# Point mutations in a nanobody against a HEAT repeat protein

The target is a HEAT repeat domain-containing protein from an Acidobacteriota bacterium, possibly a single domain of it. The site is largely helical and combines aromatic side chains with many acidic ones.

Target sequence: MVCCSGKQKLGRSQRPLLLWGIDNPRAVPLIVNFHSHPSPEVRFDVAFALGCFPNETLSVATLLHLMQDTDEEIRDWATFGLGVLGNNDSPEIRDALVRRISDSDEDVREEAMVGLGKRKDRRVLSVLLAALEQPTVTDRVIEGAYMMLDMQNEREGWKGADYAAALRERFSL

The binder is a 114-residue nanobody with the starting sequence: QVQLQESGGGLVQAGGSLRLSCAASGSKISSSYAGWYRQAPGKQREFVAISKSKTLEYAGSVKGRFTISRDNAKNTVYLQMNSLEPEDTAVYYCNVIVFVQDYWGQGTQVTVSA

In silico complex, binder last:
């Protein structure tokens, strides 16, 4: 869409690095124009750049859309930007995060767990507990549990099972 | 509670190489957001490279010359800088986001002489 006229600088394979270097929220209306670009590289750059402005109204709307993208890397970065970097909380944002805890991509699922843990949404509990009780547990899942438990400090020596036990106690499971 | 220790900066002639290290303690950062930023005198801090999960991204001015990487066993993020140019002269900062918190290193000076 945008690449055909004065957009030769972006090219199909080029990264819109100019979007990342922007530190002015007045750039957000320009960035969001690329949200439906046919190139996943361009849509990724939109998701990535909007993570710099995660609380802007247009960023929230656009990131909500990109959380449903066909490309899992775009969904991952949109979920991270809106759910983890962003401070907005609404039923719409929570519902979007809940839809991503069953995503086909592990990174997307885990970012959604952190985002829901940050918002204390109990709908994350079953998938969070299941992940915590696996033989290996990622740092992202631990972060989800930490946020859900509203902890102030990590507990030295705690592993996934310790977080799972704390969650079961806290939420009477 | 995460602490970052940067190292590897210094003075190098144009065309040379340096490897910056950012060792994290306090929390595991293996899949967390980690990035390198730089600030030249009189300029704003700018993005250099980032890593999160499967994603690696670079600023256009460094792409092909710089490589971000991790050593999970050492809980460390690296920036390999090759074919250095005087324009790469800056203070380089490591950044991680973990536990929904933004952590920055102290910065390490890189100076590239003609």
């Amino acid at each position: 869409m945008v690449c055909c006229s004065g957009k030769q600088k972006l090219g199909r394979s080029q990264r819109p690095l100019l979007l990342w270097g922007i530190d002015n929220p007045r750039a957000v209306p320009l960035i969001v124009n690329f949200h439906s670009h046919p190139s996943p590289e361009v849509r990724f750059d939109v998701a990535f750049a909007l993570g710099c402005f995660p609380n802007e109204t247009l960023s929230v709307a656009t990131l909500l859309h990109l959380m449903q993208d066909t490309d899992e890397e775009i969904r991952d970065w949109a979920t991270f930007g809106l759910g983890v970097l962003g401070n907005n909380d609404s039923p719409e944002i929570r519902d979007a995060l809940v839809r991503r805890i069953s995503d086909s991509d592990e990174d997307v699922r885990e970012e959604a767990m952190v985002g829901l843990g940050k918002r204390k949404d109990r709908r994350v509990l079953s998938v969070l507990l299941a992940a915590l009780e696996q033989p290996t547990v990622t740092d992202r899942v631990i972060e989800g549990a930490y946020m859900m438990l509203d902890m102030q400090n990590e507990r030295e020596g705690w592993k996934g099972a310790d977080y799972a036990a704390a969650l079961r106690e806290r939420f009477s499971l | 509670q995460v602490q970052l220790q940067e190292s590897g900066g210094g003075l190098v002639q144009a065309g040379g190489s340096l490897r910056l290290s950012c060792a994290a303690s306090g929390s595991k950062i293996s899949s967390s957001y980690a990035g390198w930023y730089r600030q030249a005198p009189g300029k704003q801090r700018e993005f250099v490279a980032i890593s999160k999960s499967k994603t690696l991204e670079y600023a256009g001015s460094v792409k092909g010359r710089f490589t971000i990487s991790r050593d999970n066993a050492k809980n460390t993020v690296y920036l390999q800088m090759n074919s250095l140019e005087p324009e790469d002269t800056a203070v380089y900062y490591c950044n991680v986001i973990v536990f929904v918190q933004d952590y920055w290193g102290q910065g390490t000076q890189v100076t590239v002489s003609a």

Residues are numbered sequentially along each chain, without an antibody scheme. All structures and binding outcomes here are computer predictions rather than measurements. Each step makes one mutation in the parent, the best design so far.

## 1. E57V

Next to the parent, the E57V variant is predicted to bind better. In CDR2, Glu57 forms a salt bridge with target Arg15 and rests against Phe44. Valine gives up the bridge and touches target Trp20 as well as Phe44, suggesting that this aromatic patch prefers a nonpolar neighbour. E57V is carried forward.

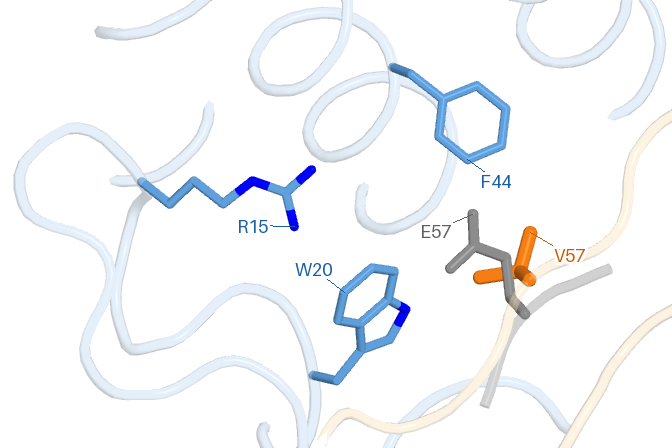
E57V, with the old side chain in gray, the new in orange, and target Arg15, Trp20 and Phe44 in blue. Each close-up shows one of several predicted models, with close polar atoms joined by dashes; some don't hold up in repeat predictions, and the text doesn't count them.

## 2. A59L

In the model, A59L appears to be neutral. Neither side chain at this CDR2 position holds a lasting contact with the target. Binder Ser31 loses a backbone hydrogen bond to target Asp139 at no evident cost. The parent stays.

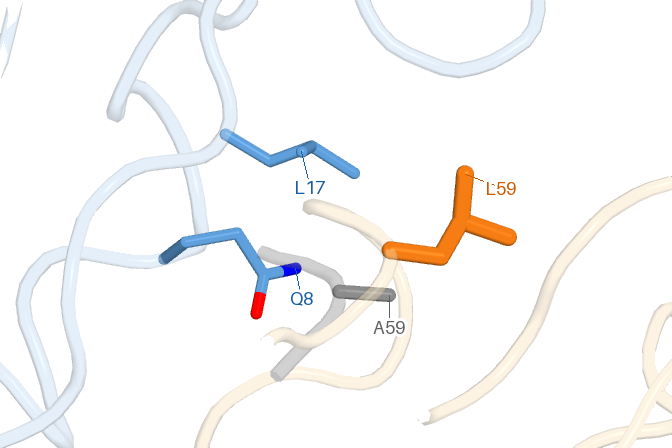
A59L, shown with target Gln8 and Leu17.

## 3. V100A

For the V100A variant, the modelled interface binds no differently. Val100 in CDR3 lies against target Val84, Lys118 and Met147, which alanine only grazes. The binder shifts and its Ile97 settles against target Leu85, perhaps compensating. Valine is retained.

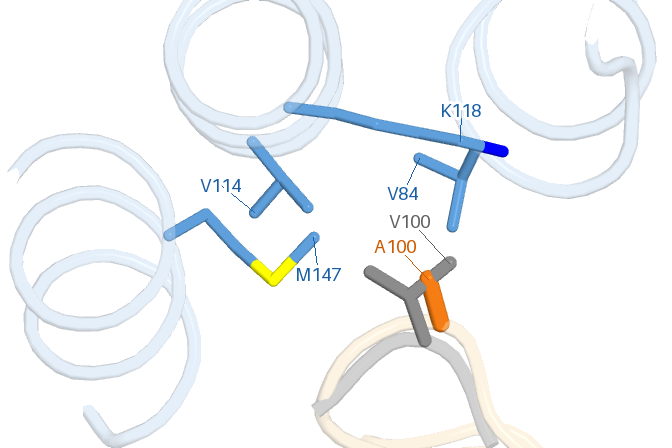
V100A, shown with target Val84, Val114, Lys118 and Met147.

## 4. S31N

In silico, S31N should not alter affinity. Asparagine reproduces the hydrogen bonds from this CDR1 serine to target Asp139, although neighbouring binder Ser30 loses a hydrogen bond to that aspartate. The mutation is not kept.

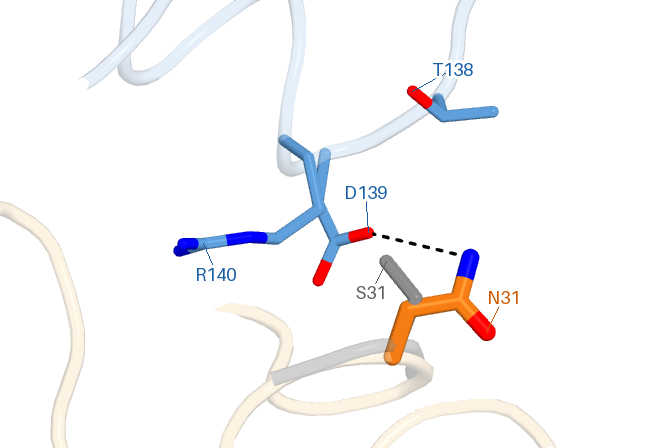
S31N, shown with target Thr138, Asp139 and Arg140.

## 5. V98T

V98T in the binder is expected to lower affinity sharply. Val98 in CDR3 only brushes target Glu143, and threonine makes no stable contact. The binder repositions, losing hydrogen bonds from its Ser32, Ser53 and Thr55 to target Glu143, Asp107 and Glu73, respectively. New contacts, including binder Ser53 with target Asp76, apparently fail to compensate. The penalty may come from this rearrangement, but the local contacts do not explain why so small a change causes it. The parent stands.

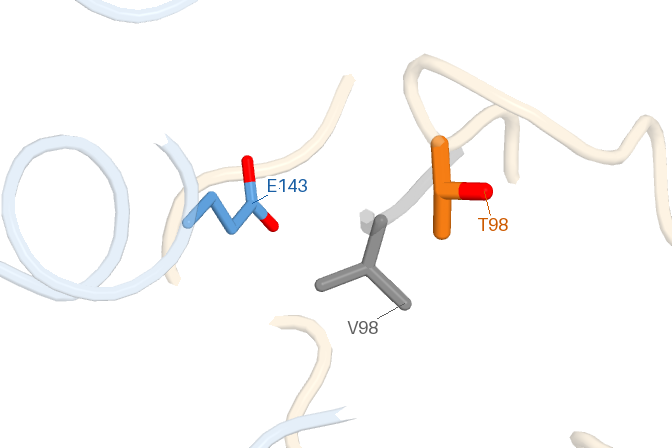
V98T, shown with target Glu143.

## 6. I97L

The prediction for I97L is a neutral change. Ile97 in CDR3 lightly touches target Phe80 and Leu85, whereas leucine sits more firmly on Phe80 alone. Either isomer seems to suit this hydrophobic surface, and isoleucine stays.

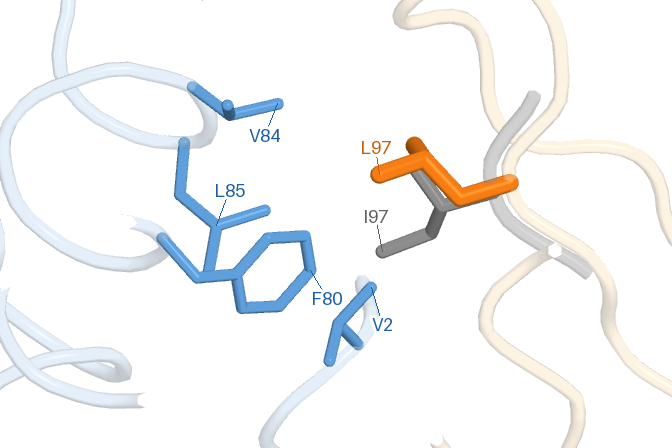
I97L, shown with target Val2, Phe80, Val84 and Leu85.

## 7. V98K

Compared with the parent, the V98K variant is predicted to bind better. Lysine lies against target Glu143, which valine hardly reaches, and its positive charge plausibly suits the acidic surroundings, although no salt bridge appears. Binder Ser31 gains contact with target Arg140. Meanwhile, binder Ser30 and Ser32 lose hydrogen bonds to target Asp139 and Glu143, and binder Val100 leaves target Val84. V98K joins the parent.

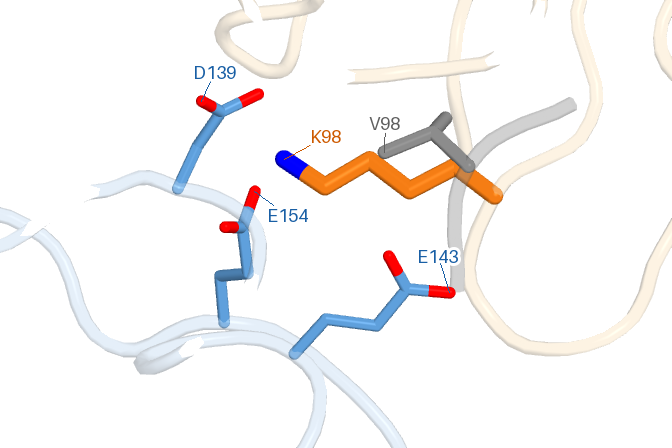
V98K, shown with target Asp139, Glu143 and Glu154.

## 8. V100A

Modelled on the new parent, V100A again appears neutral. Alanine keeps valine's contact with target Lys118 but loses Met147, while binder Asp102 gains contact with target Val2. Bulk at position 100 thus seems dispensable in both backgrounds. The parent is unchanged.

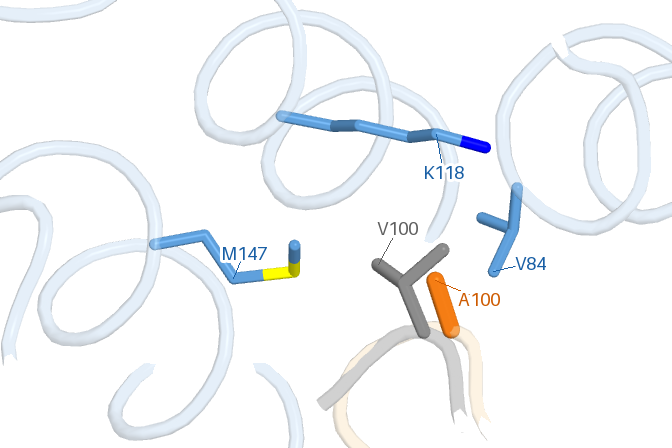
V100A, shown with target Val84, Lys118 and Met147.

## 9. S31T

With S31T, the interface is computed to bind no differently. Threonine preserves the hydroxyl group and the hydrogen bonds to target Asp139, while contact with target Arg140 lapses without apparent penalty. Serine remains.

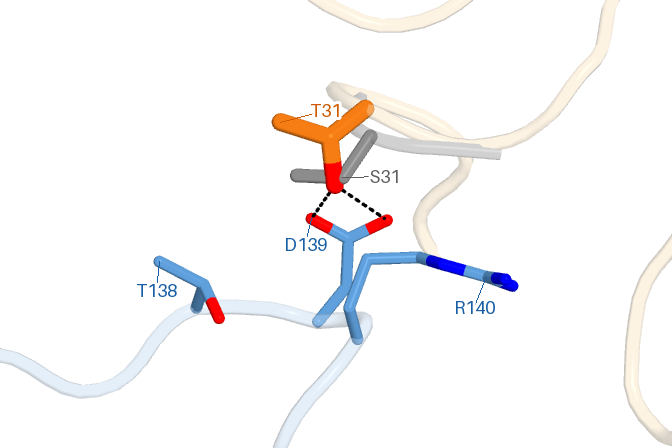
S31T, shown with target Thr138, Asp139 and Arg140.

## 10. S30N

By computation, S30N should leave affinity unchanged. This CDR1 position hydrogen-bonds to target Asp139 through its backbone before and after, which probably explains the tolerance for a different side chain. The mutation is set aside.

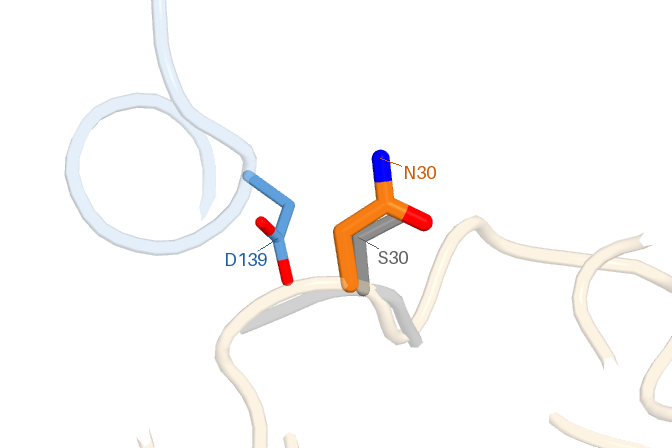
S30N, shown with target Asp139.

## 11. I97P

I97P is expected to lower affinity for the target. Ile97 here nestles against target Val2 and Leu85, whereas proline holds no persistent contact. The binder moves, and its Ser27 and Ser30 lose hydrogen bonds to target Glu154 and Asp139. Since leucine is tolerated, the likely causes are lost hydrophobic contact and proline's constraint on the backbone. Isoleucine is retained.

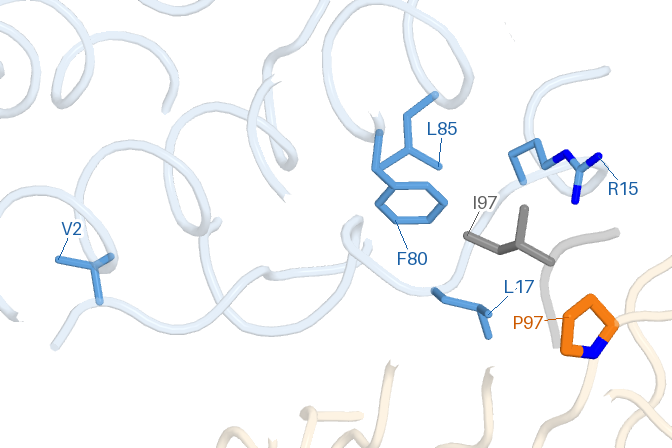
I97P, shown with target Val2, Arg15, Leu17, Phe80 and Leu85.

## 12. Y33S

The prediction for Y33S is an improvement. Tyr33 in CDR1 contacts target Val2, Trp77 and Phe80 and hydrogen-bonds to the Val2 backbone, while serine keeps only Phe80. However, binder Lys28 and Ser31 now press against target Asp139, and the Ser31 backbone bonds to target Arg140. Removing the bulky ring may let CDR1 seat more closely. Y33S is carried forward.

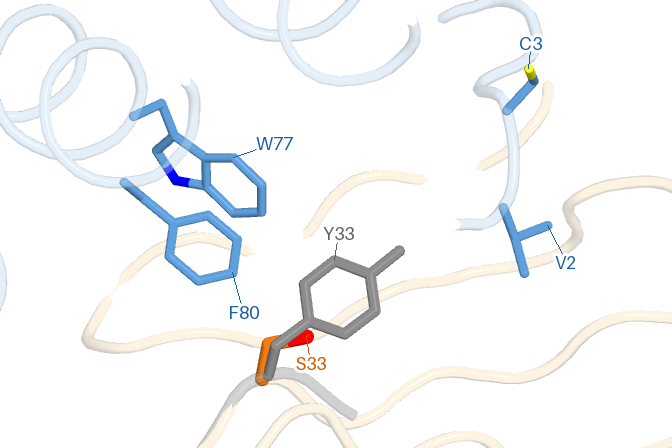
Y33S, shown with target Val2, Cys3, Trp77 and Phe80.

## 13. D102G

Beside the parent, the D102G variant is predicted to bind equally well. Asp102 in CDR3 hydrogen-bonds to the backbone of target Met1, and glycine offers no replacement. A bond to a probably mobile chain end may be worth little. The parent stays.

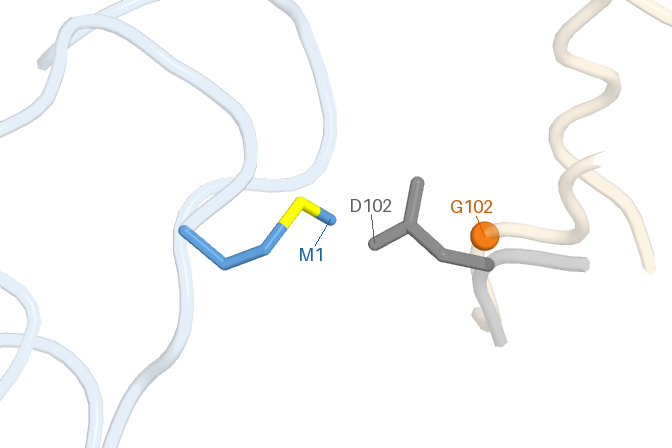
D102G, shown with target Met1.

## 14. K52F

According to the calculation, K52F appears neutral. Lys52 in CDR2 forms salt bridges with target Asp76 and Glu111 and lies on Trp77 and Phe80, but sits near the target's positive Arg140. Phenylalanine touches the same acidic and aromatic residues without a charge, and binder Thr55 loses its hold on Trp77. Ring packing and relief of repulsion may offset these losses. Lysine is kept.

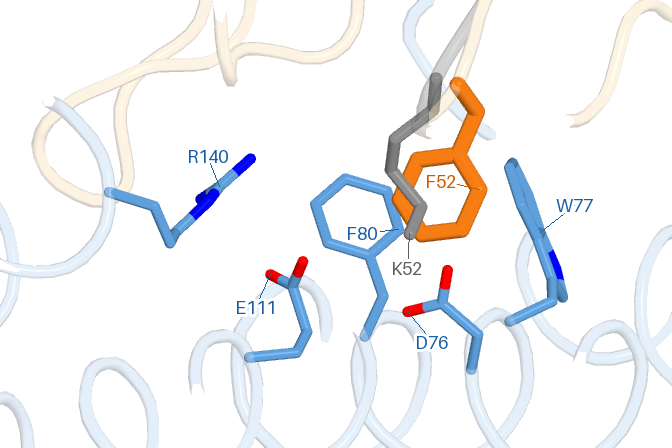
K52F, shown with target Asp76, Trp77, Phe80, Glu111 and Arg140.

## 15. F99I

For the F99I variant, modelled binding is about the same. Phe99 in CDR3 contacts target Glu143, Tyr146 and Glu154. Isoleucine keeps the backbone hydrogen bond to Glu143 and trades Glu154 for target Val84, Val114, Lys118 and Met147. Binder Val100 loses contact with Lys118, so packing may be partly redistributed rather than added. Phenylalanine remains.

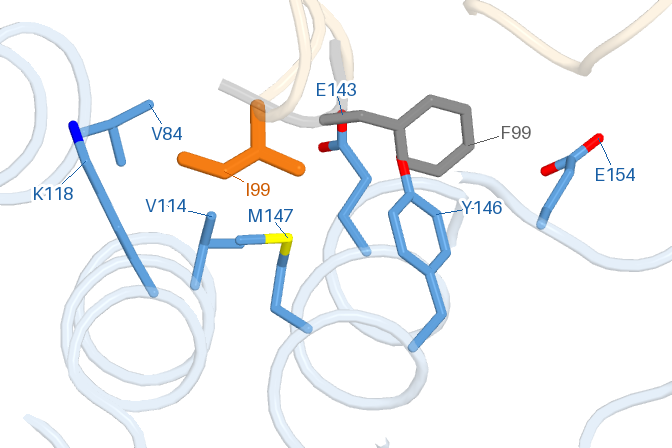
F99I, shown with target Val84, Val114, Lys118, Glu143, Tyr146, Met147 and Glu154.

## 16. K98N

In silico, K98N should lower affinity. The shorter, uncharged asparagine only skims target Glu143. Binder Lys28 also loses contact with target Asp139, and binder Ser31 its backbone bond to target Arg140. This suggests that lysine's reach, its charge or both matter, and Lys98 stays.

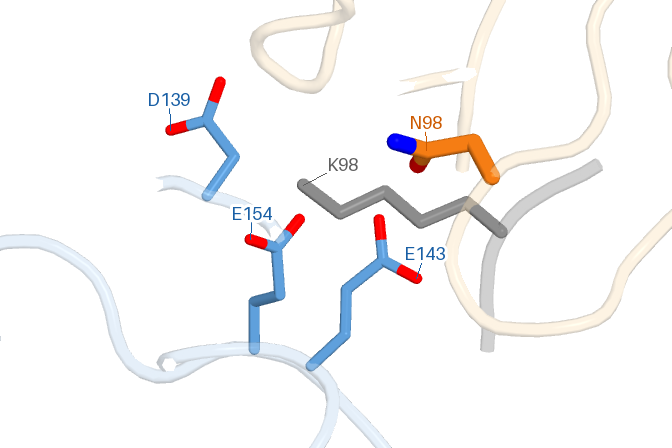
K98N, shown with target Asp139, Glu143 and Glu154.

## The resulting design

The best design carries E57V, V98K and Y33S. It is predicted to bind far better than the starting nanobody, with a confidently modelled interface.

Final sequence: QVQLQESGGGLVQAGGSLRLSCAASGSKISSSSAGWYRQAPGKQREFVAISKSKTLVYAGSVKGRFTISRDNAKNTVYLQMNSLEPEDTAVYYCNVIKFVQDYWGQGTQVTVSA

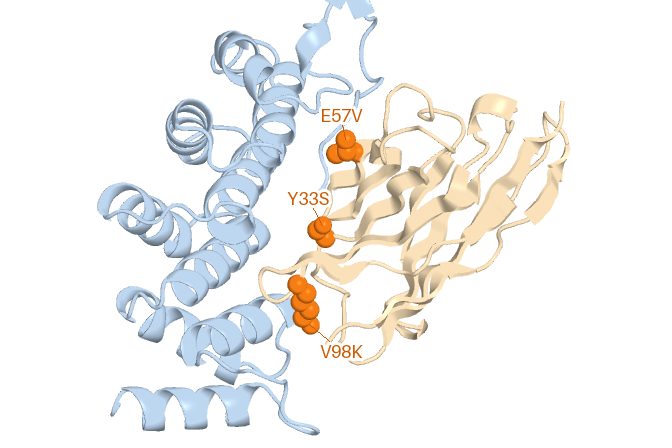
The final complex, with the target in pale blue, the binder in pale orange, and side chains that differ from the start as orange spheres.

## What the target wants from a binder

The predictions favor nonpolar contact with the target's aromatic patch of Phe44, Phe48, Trp77 and Phe80, supplied by binder residues including Phe47, Ile50, Val57 and Ile97. Valine is preferred to glutamate at 57, and isoleucine or leucine serves at 97. At 33, small serine is favored over tyrosine.

The target's acidic residues receive polar and basic partners. CDR1 hydrogen-bonds to target Asp139, with serine or asparagine at 30 and either of these or threonine at 31. Lysine is the best residue tried at 98, against target Glu143. Binder Lys52 and Lys54 form salt bridges, although phenylalanine serves equally at 52 and position 54 is untested. Both hydrophobic residues tried at 99 fit beside target Tyr146, while positions 59, 100 and 102 tolerate the mutations sampled.

The predictions disfavor proline at 97 and short, uncharged polar residues at 98, particularly threonine. Each of these also disturbs CDR1 contacts, so a mutation is best judged across the whole interface.